# Mutational analysis of a minibinder designed against a Sorangium DUF6968 protein

The target was a DUF6968 domain-containing protein from Sorangium.

Target sequence: MPDVIAERTISLTLPSGTKESIRVRLWAPEYRPSALCWEADVEVAGAGEAHKTHGVGIDAFQALYGALHLIPAMLSSYEGNGQLSWFDEEWTGFPEINLTNA

Starting minibinder sequence: MKELRKKFKKTFKKMIDDLDNFEKYLDEMLDIFEEFIEEYKPPPEFAEYMKERAKELVEMAKKNAKNKKSKKDFGKVIYFQFNTKFEIVEKQ

Folding the sequences together gives this model.
Amino acid sequence: MPDVIAERTISLTLPSGTKESIRVRLWAPEYRPSALCWEADVEVAGAGEAHKTHGVGIDAFQALYGALHLIPAMLSSYEGNGQLSWFDEEWTGFPEINLTNA
Amino acid sequence: MKELRKKFKKTFKKMIDDLDNFEKYLDEMLDIFEEFIEEYKPPPEFAEYMKERAKELVEMAKKNAKNKKSKKDFGKVIYFQFNTKFEIVEKQ
Repeated sequence: MPDVIAERTISLTLPSGTKESIRVRLWAPEYRPSALCWEADVEVAGAGEAHKTHGVGIDAFQALYGALHLIPAMLSSYEGNGQLSWFDEEWTGFPEINLTNA
Repeated sequence: MKELRKKFKKTFKKMIDDLDNFEKYLDEMLDIFEEFIEEYKPPPEFAEYMKERAKELVEMAKKNAKNKKSKKDFGKVIYFQFNTKFEIVEKQ
């Protein structure tokens, strides 16, 4: 069973002024023999929802890279519900999503 | 094989340019990946696992992408993750 290697709590401020906690967790990347690749699990949970997925990679670095970019995408789904913040800043501190050259 | 990856990239570009049809293009991208697996003919257990993981990724994106910004964000990350999946299949 892999260990949680990173955790962050993001605040979601609803229009009512109520604050909800959104918990982001990242697990240690593991090689999956059945998939012949590395997977790094990531979860975003809060405000009555929980979403878990994983970054995939040919190595552990690529899996982590993918997972770290999935996080801001998953968090962006909450932006319709309210204002996300971390340390009272209007950003979450996760990498900007700019992975592909279209 | 190269034609399917080219078609995949073209479909991704269409999706980014037409986010009102986000889910339709995601389904097309998934279909292209599944066709790629069928042409490559990897071991059956691996093929089934990779298809299942790709379906899960698409379904997660459909559930999470609720507005134009999140659709664009998910689209970019999904494209990256699928490109990695293509590479993994090609190494088999």

Every judgement of binding came from a predicted interface, so structures and outcomes alike were computed rather than measured.

## 1. N64L

The mutation N64L, in binder helix 3, was predicted to improve binding. Asn64 had hydrogen-bonded to the target's His51 and Ser77, whereas leucine packed against both and reached target Met74, which binder Met60 now also touched. A more continuous hydrophobic patch probably outweighed the lost polar contacts. This candidate became the current lead.

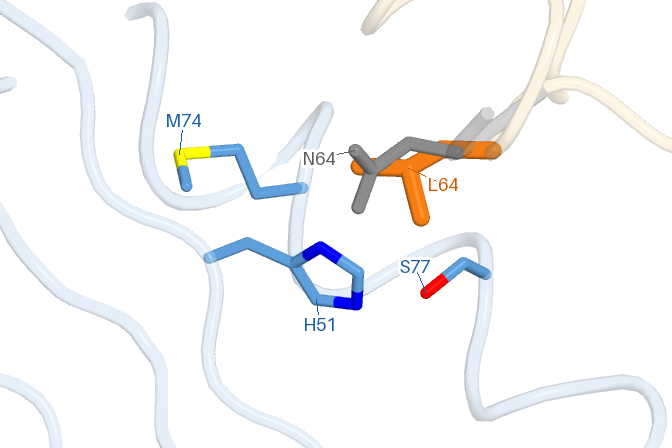
N64L, with the old side chain in gray, the new one in orange and target His51, Met74 and Ser77 in blue. Throughout, dashed lines are the polar contacts of just the one model drawn; only those that persist from model to model count as bonds in the text.

## 2. L64I, V77G and K85R

Combining L64I with V77G and K85R in helix 4 gave a lower-ranking candidate. Ile64 kept target His51 but lost Met74 and Ser77. Val77 had rested against target His69, Leu70 and Ile97, a patch that glycine largely vacated, while Arg85 settled against target Val56. Lost packing and glycine's low helix propensity may both have contributed.

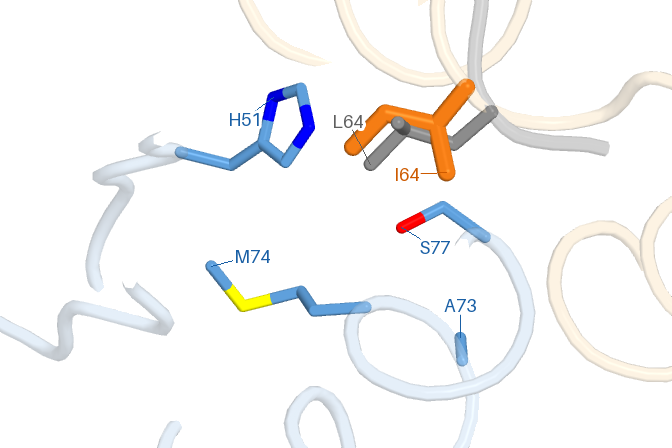
L64I beside target His51, Ala73, Met74 and Ser77.

## 3. M60T and L64Y

Together, M60T and L64Y in helix 3 were predicted to impair binding. Thr60 exchanged methionine's packing against target Thr53 and Met74 for a hydrogen bond to His51. Tyr64 retained leucine's partners. Reduced hydrophobic cover from position 60 was a plausible cause, although the bulkier tyrosine could not be excluded.

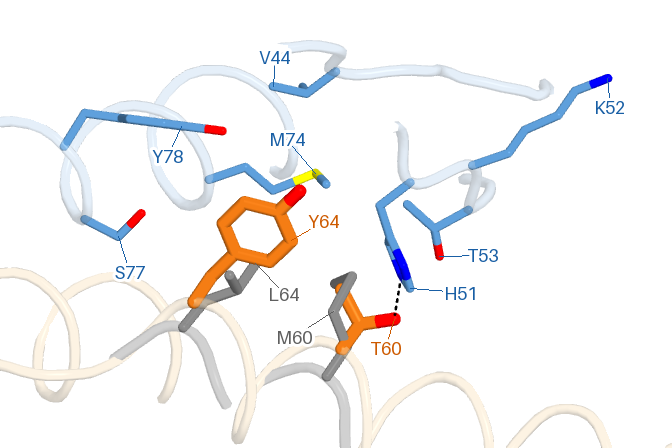
L64Y and M60T near target His51, Thr53, Met74 and Ser77.

## 4. T84I

T84I, in helix 4, was predicted to be tolerated, with essentially no change in rank. Isoleucine preserved threonine's contacts with target Val56 and Gly57 and added Gln62. The extra nonpolar surface brought no evident benefit, and the current lead kept Thr84.

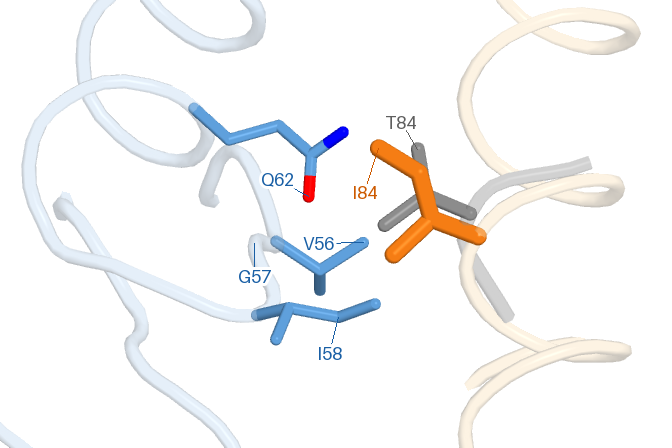
T84I beside target Val56, Gly57, Ile58 and Gln62.

## 5. D73K and F80L

The candidate carrying D73K and F80L, both in helix 4, ranked higher. Asp73 had lain against target Ile97; lysine instead touched Ala73 and formed a salt bridge with Glu79. Leu80 gave up phenylalanine's contact with target Tyr65 and took over packing against Ile97. Either the charge pairing or the repacking could explain the gain, and both mutations entered the current lead.

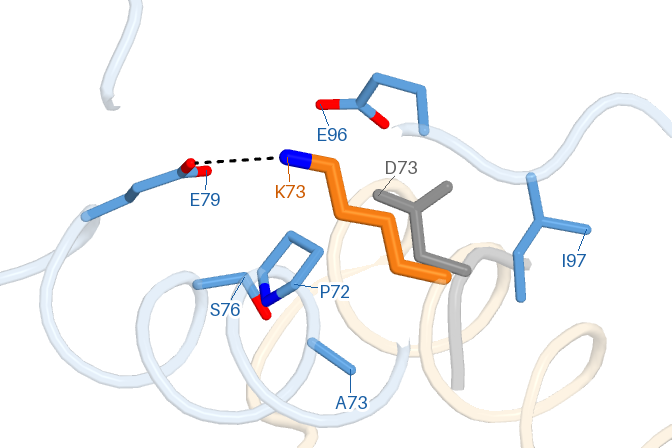
D73K near target Ala73, Glu79 and Ile97.

## 6. Y49A and L57R

With Y49A and L57R in helix 3, the modelled interface deteriorated. Tyr49 had contacted target Ser34, Ala35 and Glu39, hydrogen-bonding to the last, but alanine only grazed Ser34. Arg57, replacing a scarcely engaged leucine, bonded to the backbone of target His54. Lost packing or the cost of accommodating a new charge may have outweighed that bond.

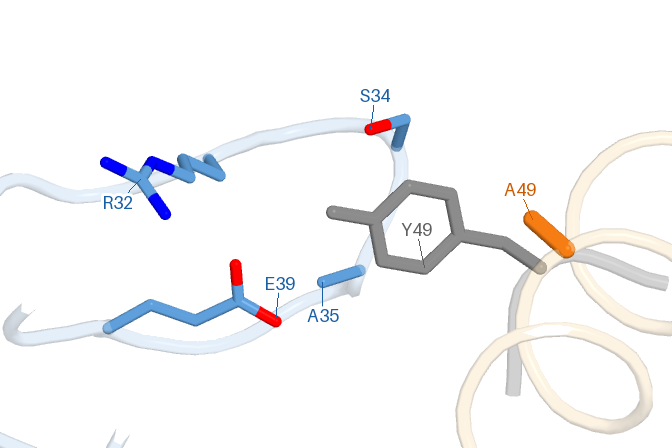
Y49A beside target Arg32, Ser34, Ala35 and Glu39.

## 7. F46Y, F74I and Q92V

F46Y, F74I and Q92V were jointly predicted to be severely damaging. In helix 3, Tyr46 kept target Leu36 but traded Ala35 for Ser34, while the terminal Val92 maintained glutamine's contact with Leu36. In helix 4, Ile74 held target Ala73 but lost Met74, which binder Met60 also released. Uncovering this methionine was a likely cost, though no mutation was isolated.

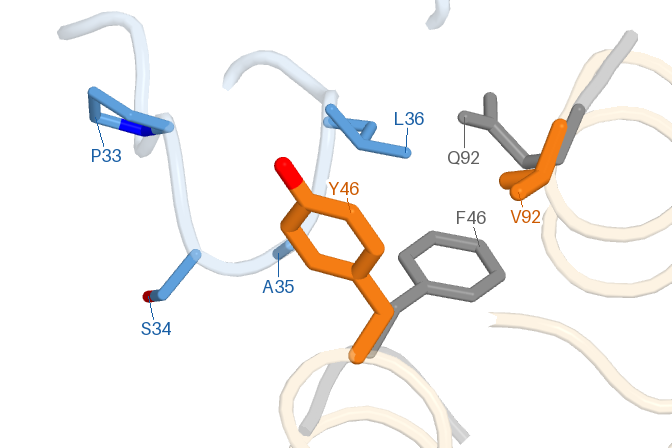
F46Y and Q92V near target Pro33, Ser34, Ala35 and Leu36.

## 8. V77T

On its own, V77T in helix 4 ranked lower. Threonine retained target Leu70 and hydrogen-bonded to the His69 backbone, but lost valine's packing against His69 and Ile97. Because the two side chains are similar in shape, the result suggested that this site preferred a methyl group to a hydroxyl, which is costly to remove from water.

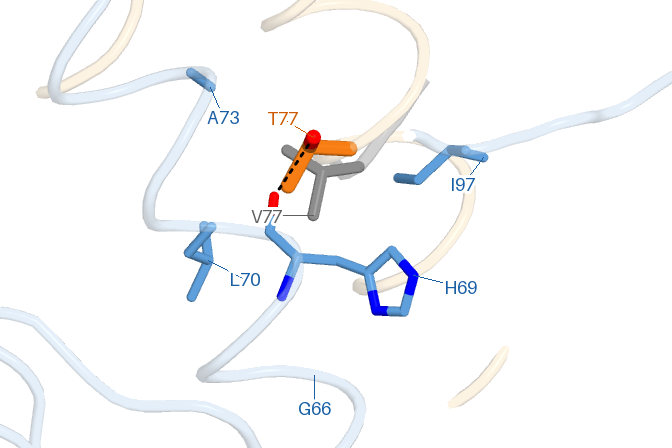
V77T among target His69, Leu70, Ala73 and Ile97.

## 9. E45M and R53E

The helix 3 mutations E45M and R53E left the rank about the same and were not retained. Met45 lost glutamate's marginal contact with target Ser34. Arg53 had formed a salt bridge with target Glu39 while lying near the like-charged Arg32; Glu53 instead faced a like charge in Glu39 and hydrogen-bonded to His54. With both charges nearby, the site perhaps suited neither residue fully.

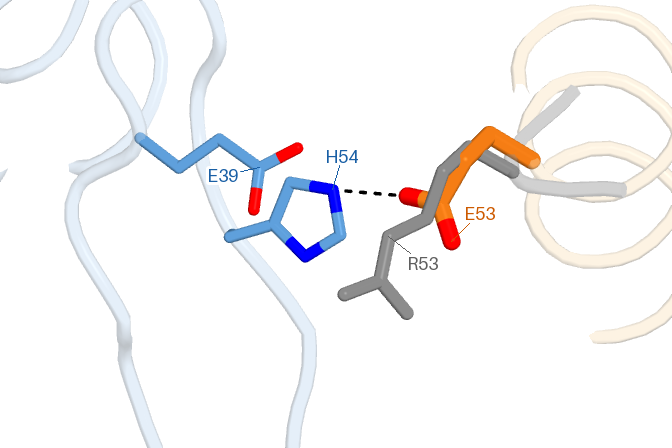
R53E beside target Glu39 and His54.

## 10. K13V and F74R

Introducing K13V in helix 1 and F74R in helix 4 was predicted to impair binding greatly. The binder could no longer be placed reliably, so its new contacts were unknown. Previously, Lys13 had bonded to the backbone of target Ala102, and Phe74 had covered target Ala73 and Met74. A charge on that nonpolar patch was a plausible, but unisolated, cause.

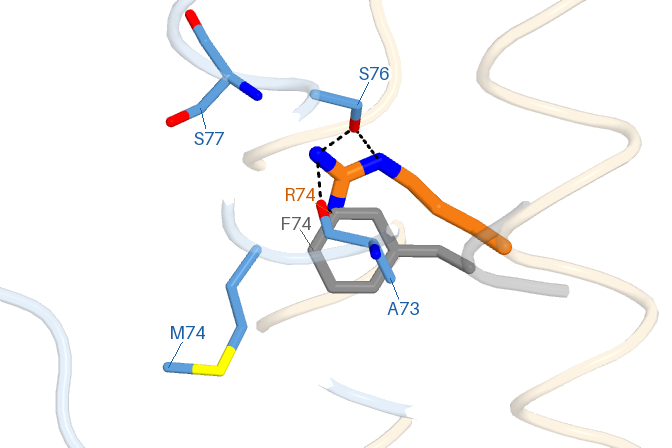
F74R with target Ala73, Met74, Ser76 and Ser77.

## 11. Y49V, R53H and K73Y

With Y49V and R53H in helix 3 and K73Y in helix 4, the modelled interface improved. Val49 kept target Ser34 and Ala35 while releasing Glu39. His53 lost arginine's salt bridge but avoided target Arg32 and hydrogen-bonded to the strand residues Thr53 and His54. Tyr73 replaced the salt bridge to target Glu79 with a hydrogen bond to Glu96 and spread across Pro72, Ala73 and Glu96.

Largely neutral side chains thus appeared to fit these surfaces well, although their contributions could not be separated here. All three passed into the current lead.

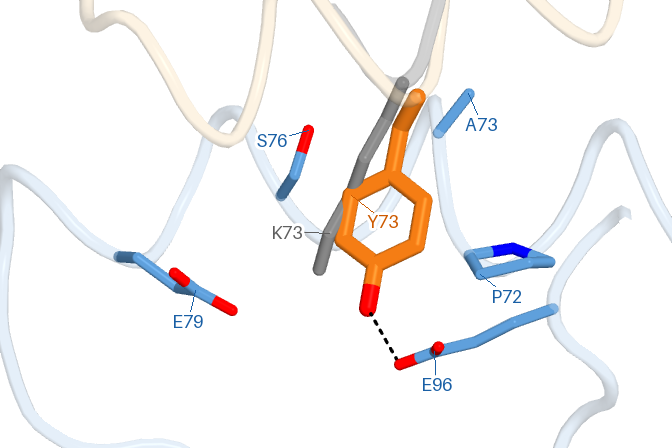
K73Y near target Pro72, Ala73, Glu79 and Glu96.

## 12. E45T

E45T, early in helix 3, was predicted to be advantageous and joined the current lead. Glu45 had leaned on target Ser34, whereas the shorter, uncharged threonine hardly reached it. The contacts did not explain the gain.

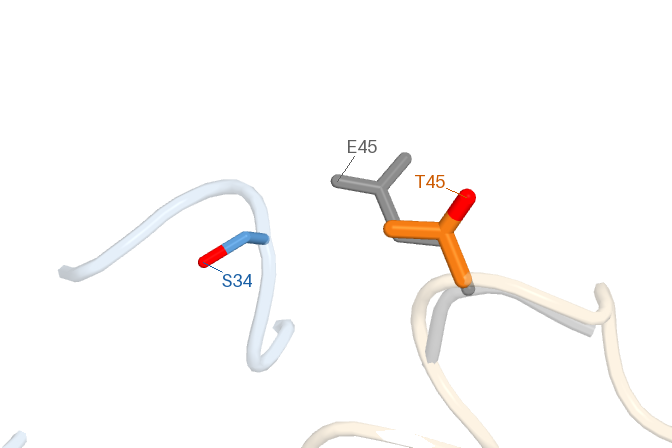
E45T beside target Ser34.

## 13. T84I

When T84I was introduced into helix 4 of the current lead, the candidate ranked far lower. Isoleucine kept target Val56 and Gln62 and added Gly57. Elsewhere, binder Val49 and Met50 lost target Ser34 and Ala35, respectively. The local contacts offered no explanation, but the contrast with candidate 4 suggested that tolerance depended on the surrounding sequence.

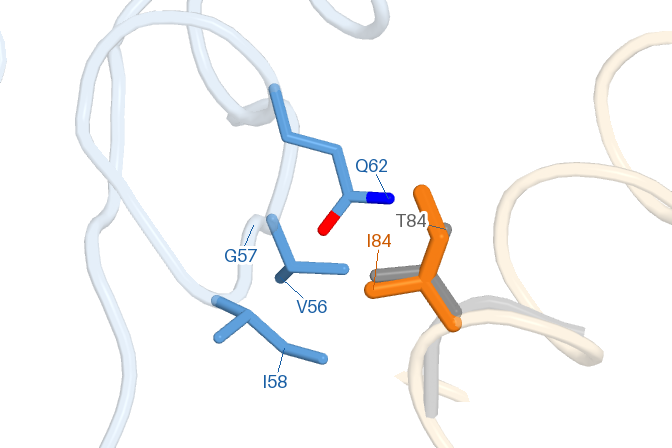
T84I with target Val56, Gly57, Ile58 and Gln62.

## 14. V49Y, V77T and Q81L

The combination of V49Y, V77T and Q81L was predicted to be damaging. Tyr49 lost target Ser34 but hydrogen-bonded to Glu39 and His54, and Thr77 again relinquished target Ile97. In helix 4, Gln81 had touched target Gly55 and bonded to the Val56 backbone; leucine, whose side chain cannot form that bond, lay against Gly66 and Leu70. Any of the three could have contributed.

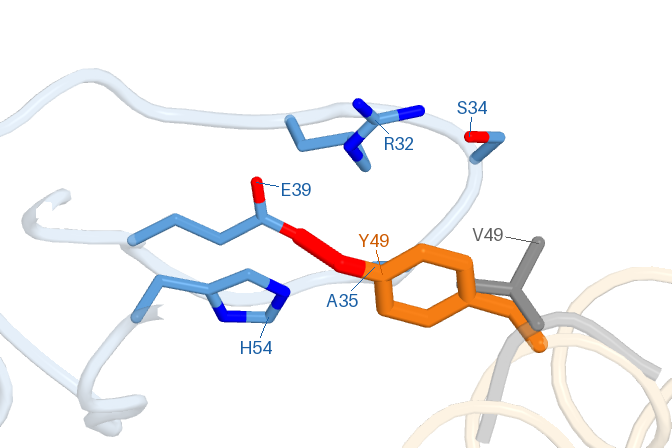
V49Y near target Arg32, Ser34, Ala35, Glu39 and His54.

## 15. V49Y, T84I and E87D

A candidate with V49Y, T84I and E87D ranked much lower. Tyr49 again traded target Ser34 for bonds to Glu39 and His54, and Ile84 added target Gly57. Position 87 in helix 4 remained peripheral, only brushing target Ile58. Given candidate 13, T84I may have accounted for much of the decline.

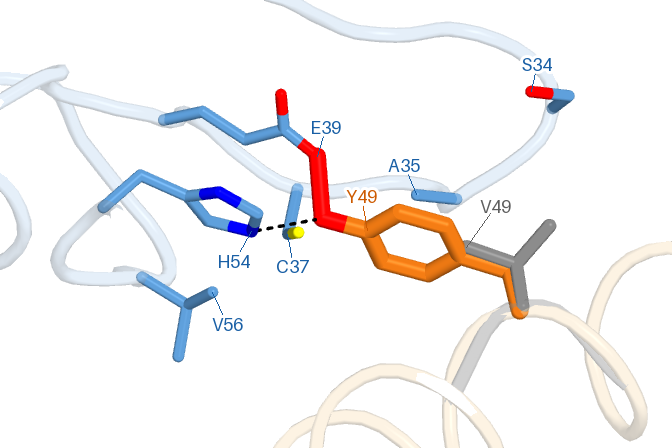
V49Y among target Ser34, Ala35, Glu39 and His54.

## 16. Y73K and V77T

Pairing Y73K with V77T in helix 4 made the modelled interface deteriorate sharply, and no dependable binding arrangement emerged. In the current lead, Tyr73 covered target Pro72, Ala73 and Ser76, while Val77 met His69, Leu70 and Ile97. Lys73 and Thr77 had coexisted with a defined interface in candidate 8, so the intervening mutations may have increased reliance on this packing.

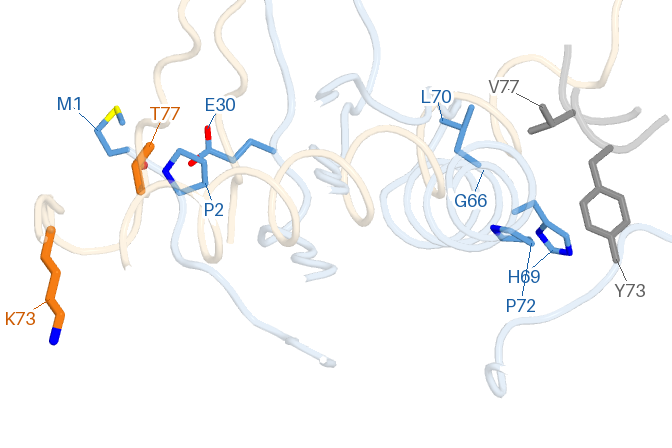
Y73K and V77T, overlaid on the earlier design's pose, with target His69, Leu70 and Pro72.

## 17. L57Q, Y73L and F74M

L57Q in helix 3, with Y73L and F74M in helix 4, was predicted to impair binding severely. The binder's placement was again uncertain. Leu57 had only skimmed target Thr53 and Leu70, whereas the two aromatic rings had covered Pro72, Ala73, Met74 and Ser76. Their removal was a reasonable explanation, although a polar residue at 57 might also have mattered.

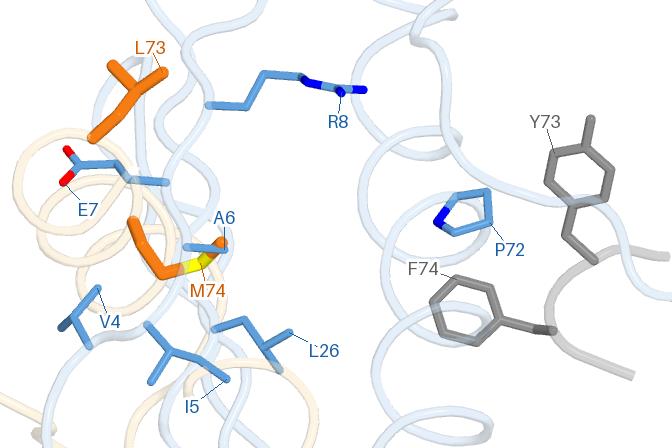
Y73L and F74M, overlaid on the earlier design's pose, with target residues including Ile5, Leu26 and Pro72.

## 18. V49Y

V49Y alone, in helix 3, ranked lower. Tyrosine kept valine's contacts with target Ser34 and Ala35 and hydrogen-bonded to Arg32. However, binder His53 lost its bond to target Thr53, and binder Ile88 lost target Val56. In this background, the larger ring probably disturbed more than it contributed.

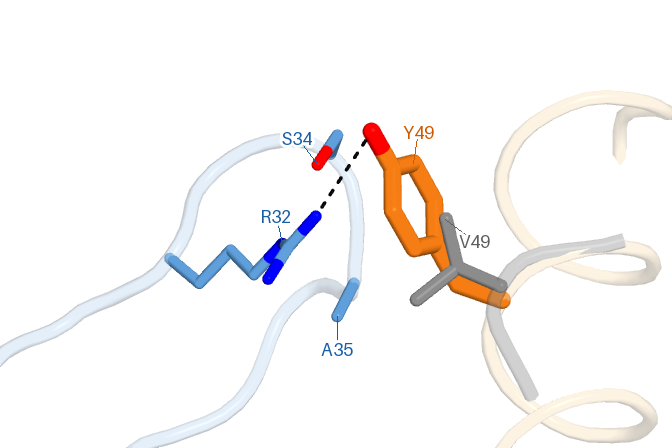
V49Y beside target Arg32, Ser34 and Ala35.

## The resulting design and the target's preferences

Candidate 12 was the best overall and ranked far higher than the starting design, with a confidently predicted interface. It carried E45T, Y49V, R53H, N64L, D73Y and F80L.

Final sequence: MKELRKKFKKTFKKMIDDLDNFEKYLDEMLDIFEEFIEEYKPPPTFAEVMKEHAKELVEMAKKLAKNKKSKKYFGKVIYLQFNTKFEIVEKQ

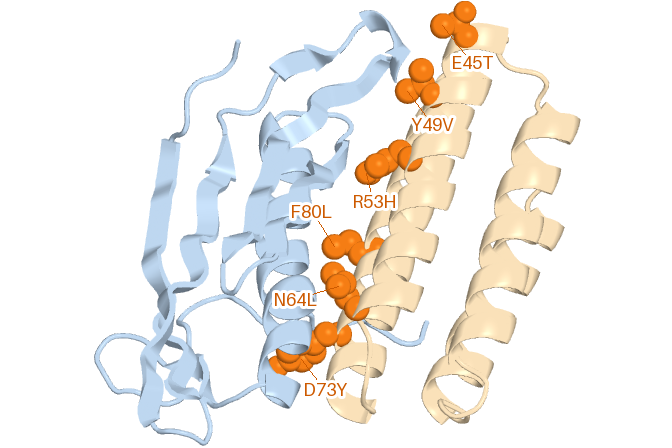
The final complex, with the target in pale blue, the binder in pale orange and side chains differing from the start as orange spheres.

Binder helices 3 and 4 carried most of the interface. Around the target helix bearing His69 to Ser77, the predictions favored nonpolar packing, most directly leucine at binder position 64 and valine at 77. Methionine at 60, aromatic rings at 73 and 74, and leucine at 80 were supported only by combined mutations.

Along the target strand containing Thr53 to Val56, the favored design placed hydrogen-bonding side chains at binder positions 53 and 81, histidine and glutamine, though neither was tested alone. Near target Ser34 and Ala35, the predictions favored compact binder residues: threonine over glutamate at 45, and valine over tyrosine at 49.

The predictions disfavored a hydroxyl at 77, every combination that replaced binder Phe74, and isoleucine at 84 in the final background. They also cautioned against adding a hydrogen bond at the expense of established hydrophobic packing.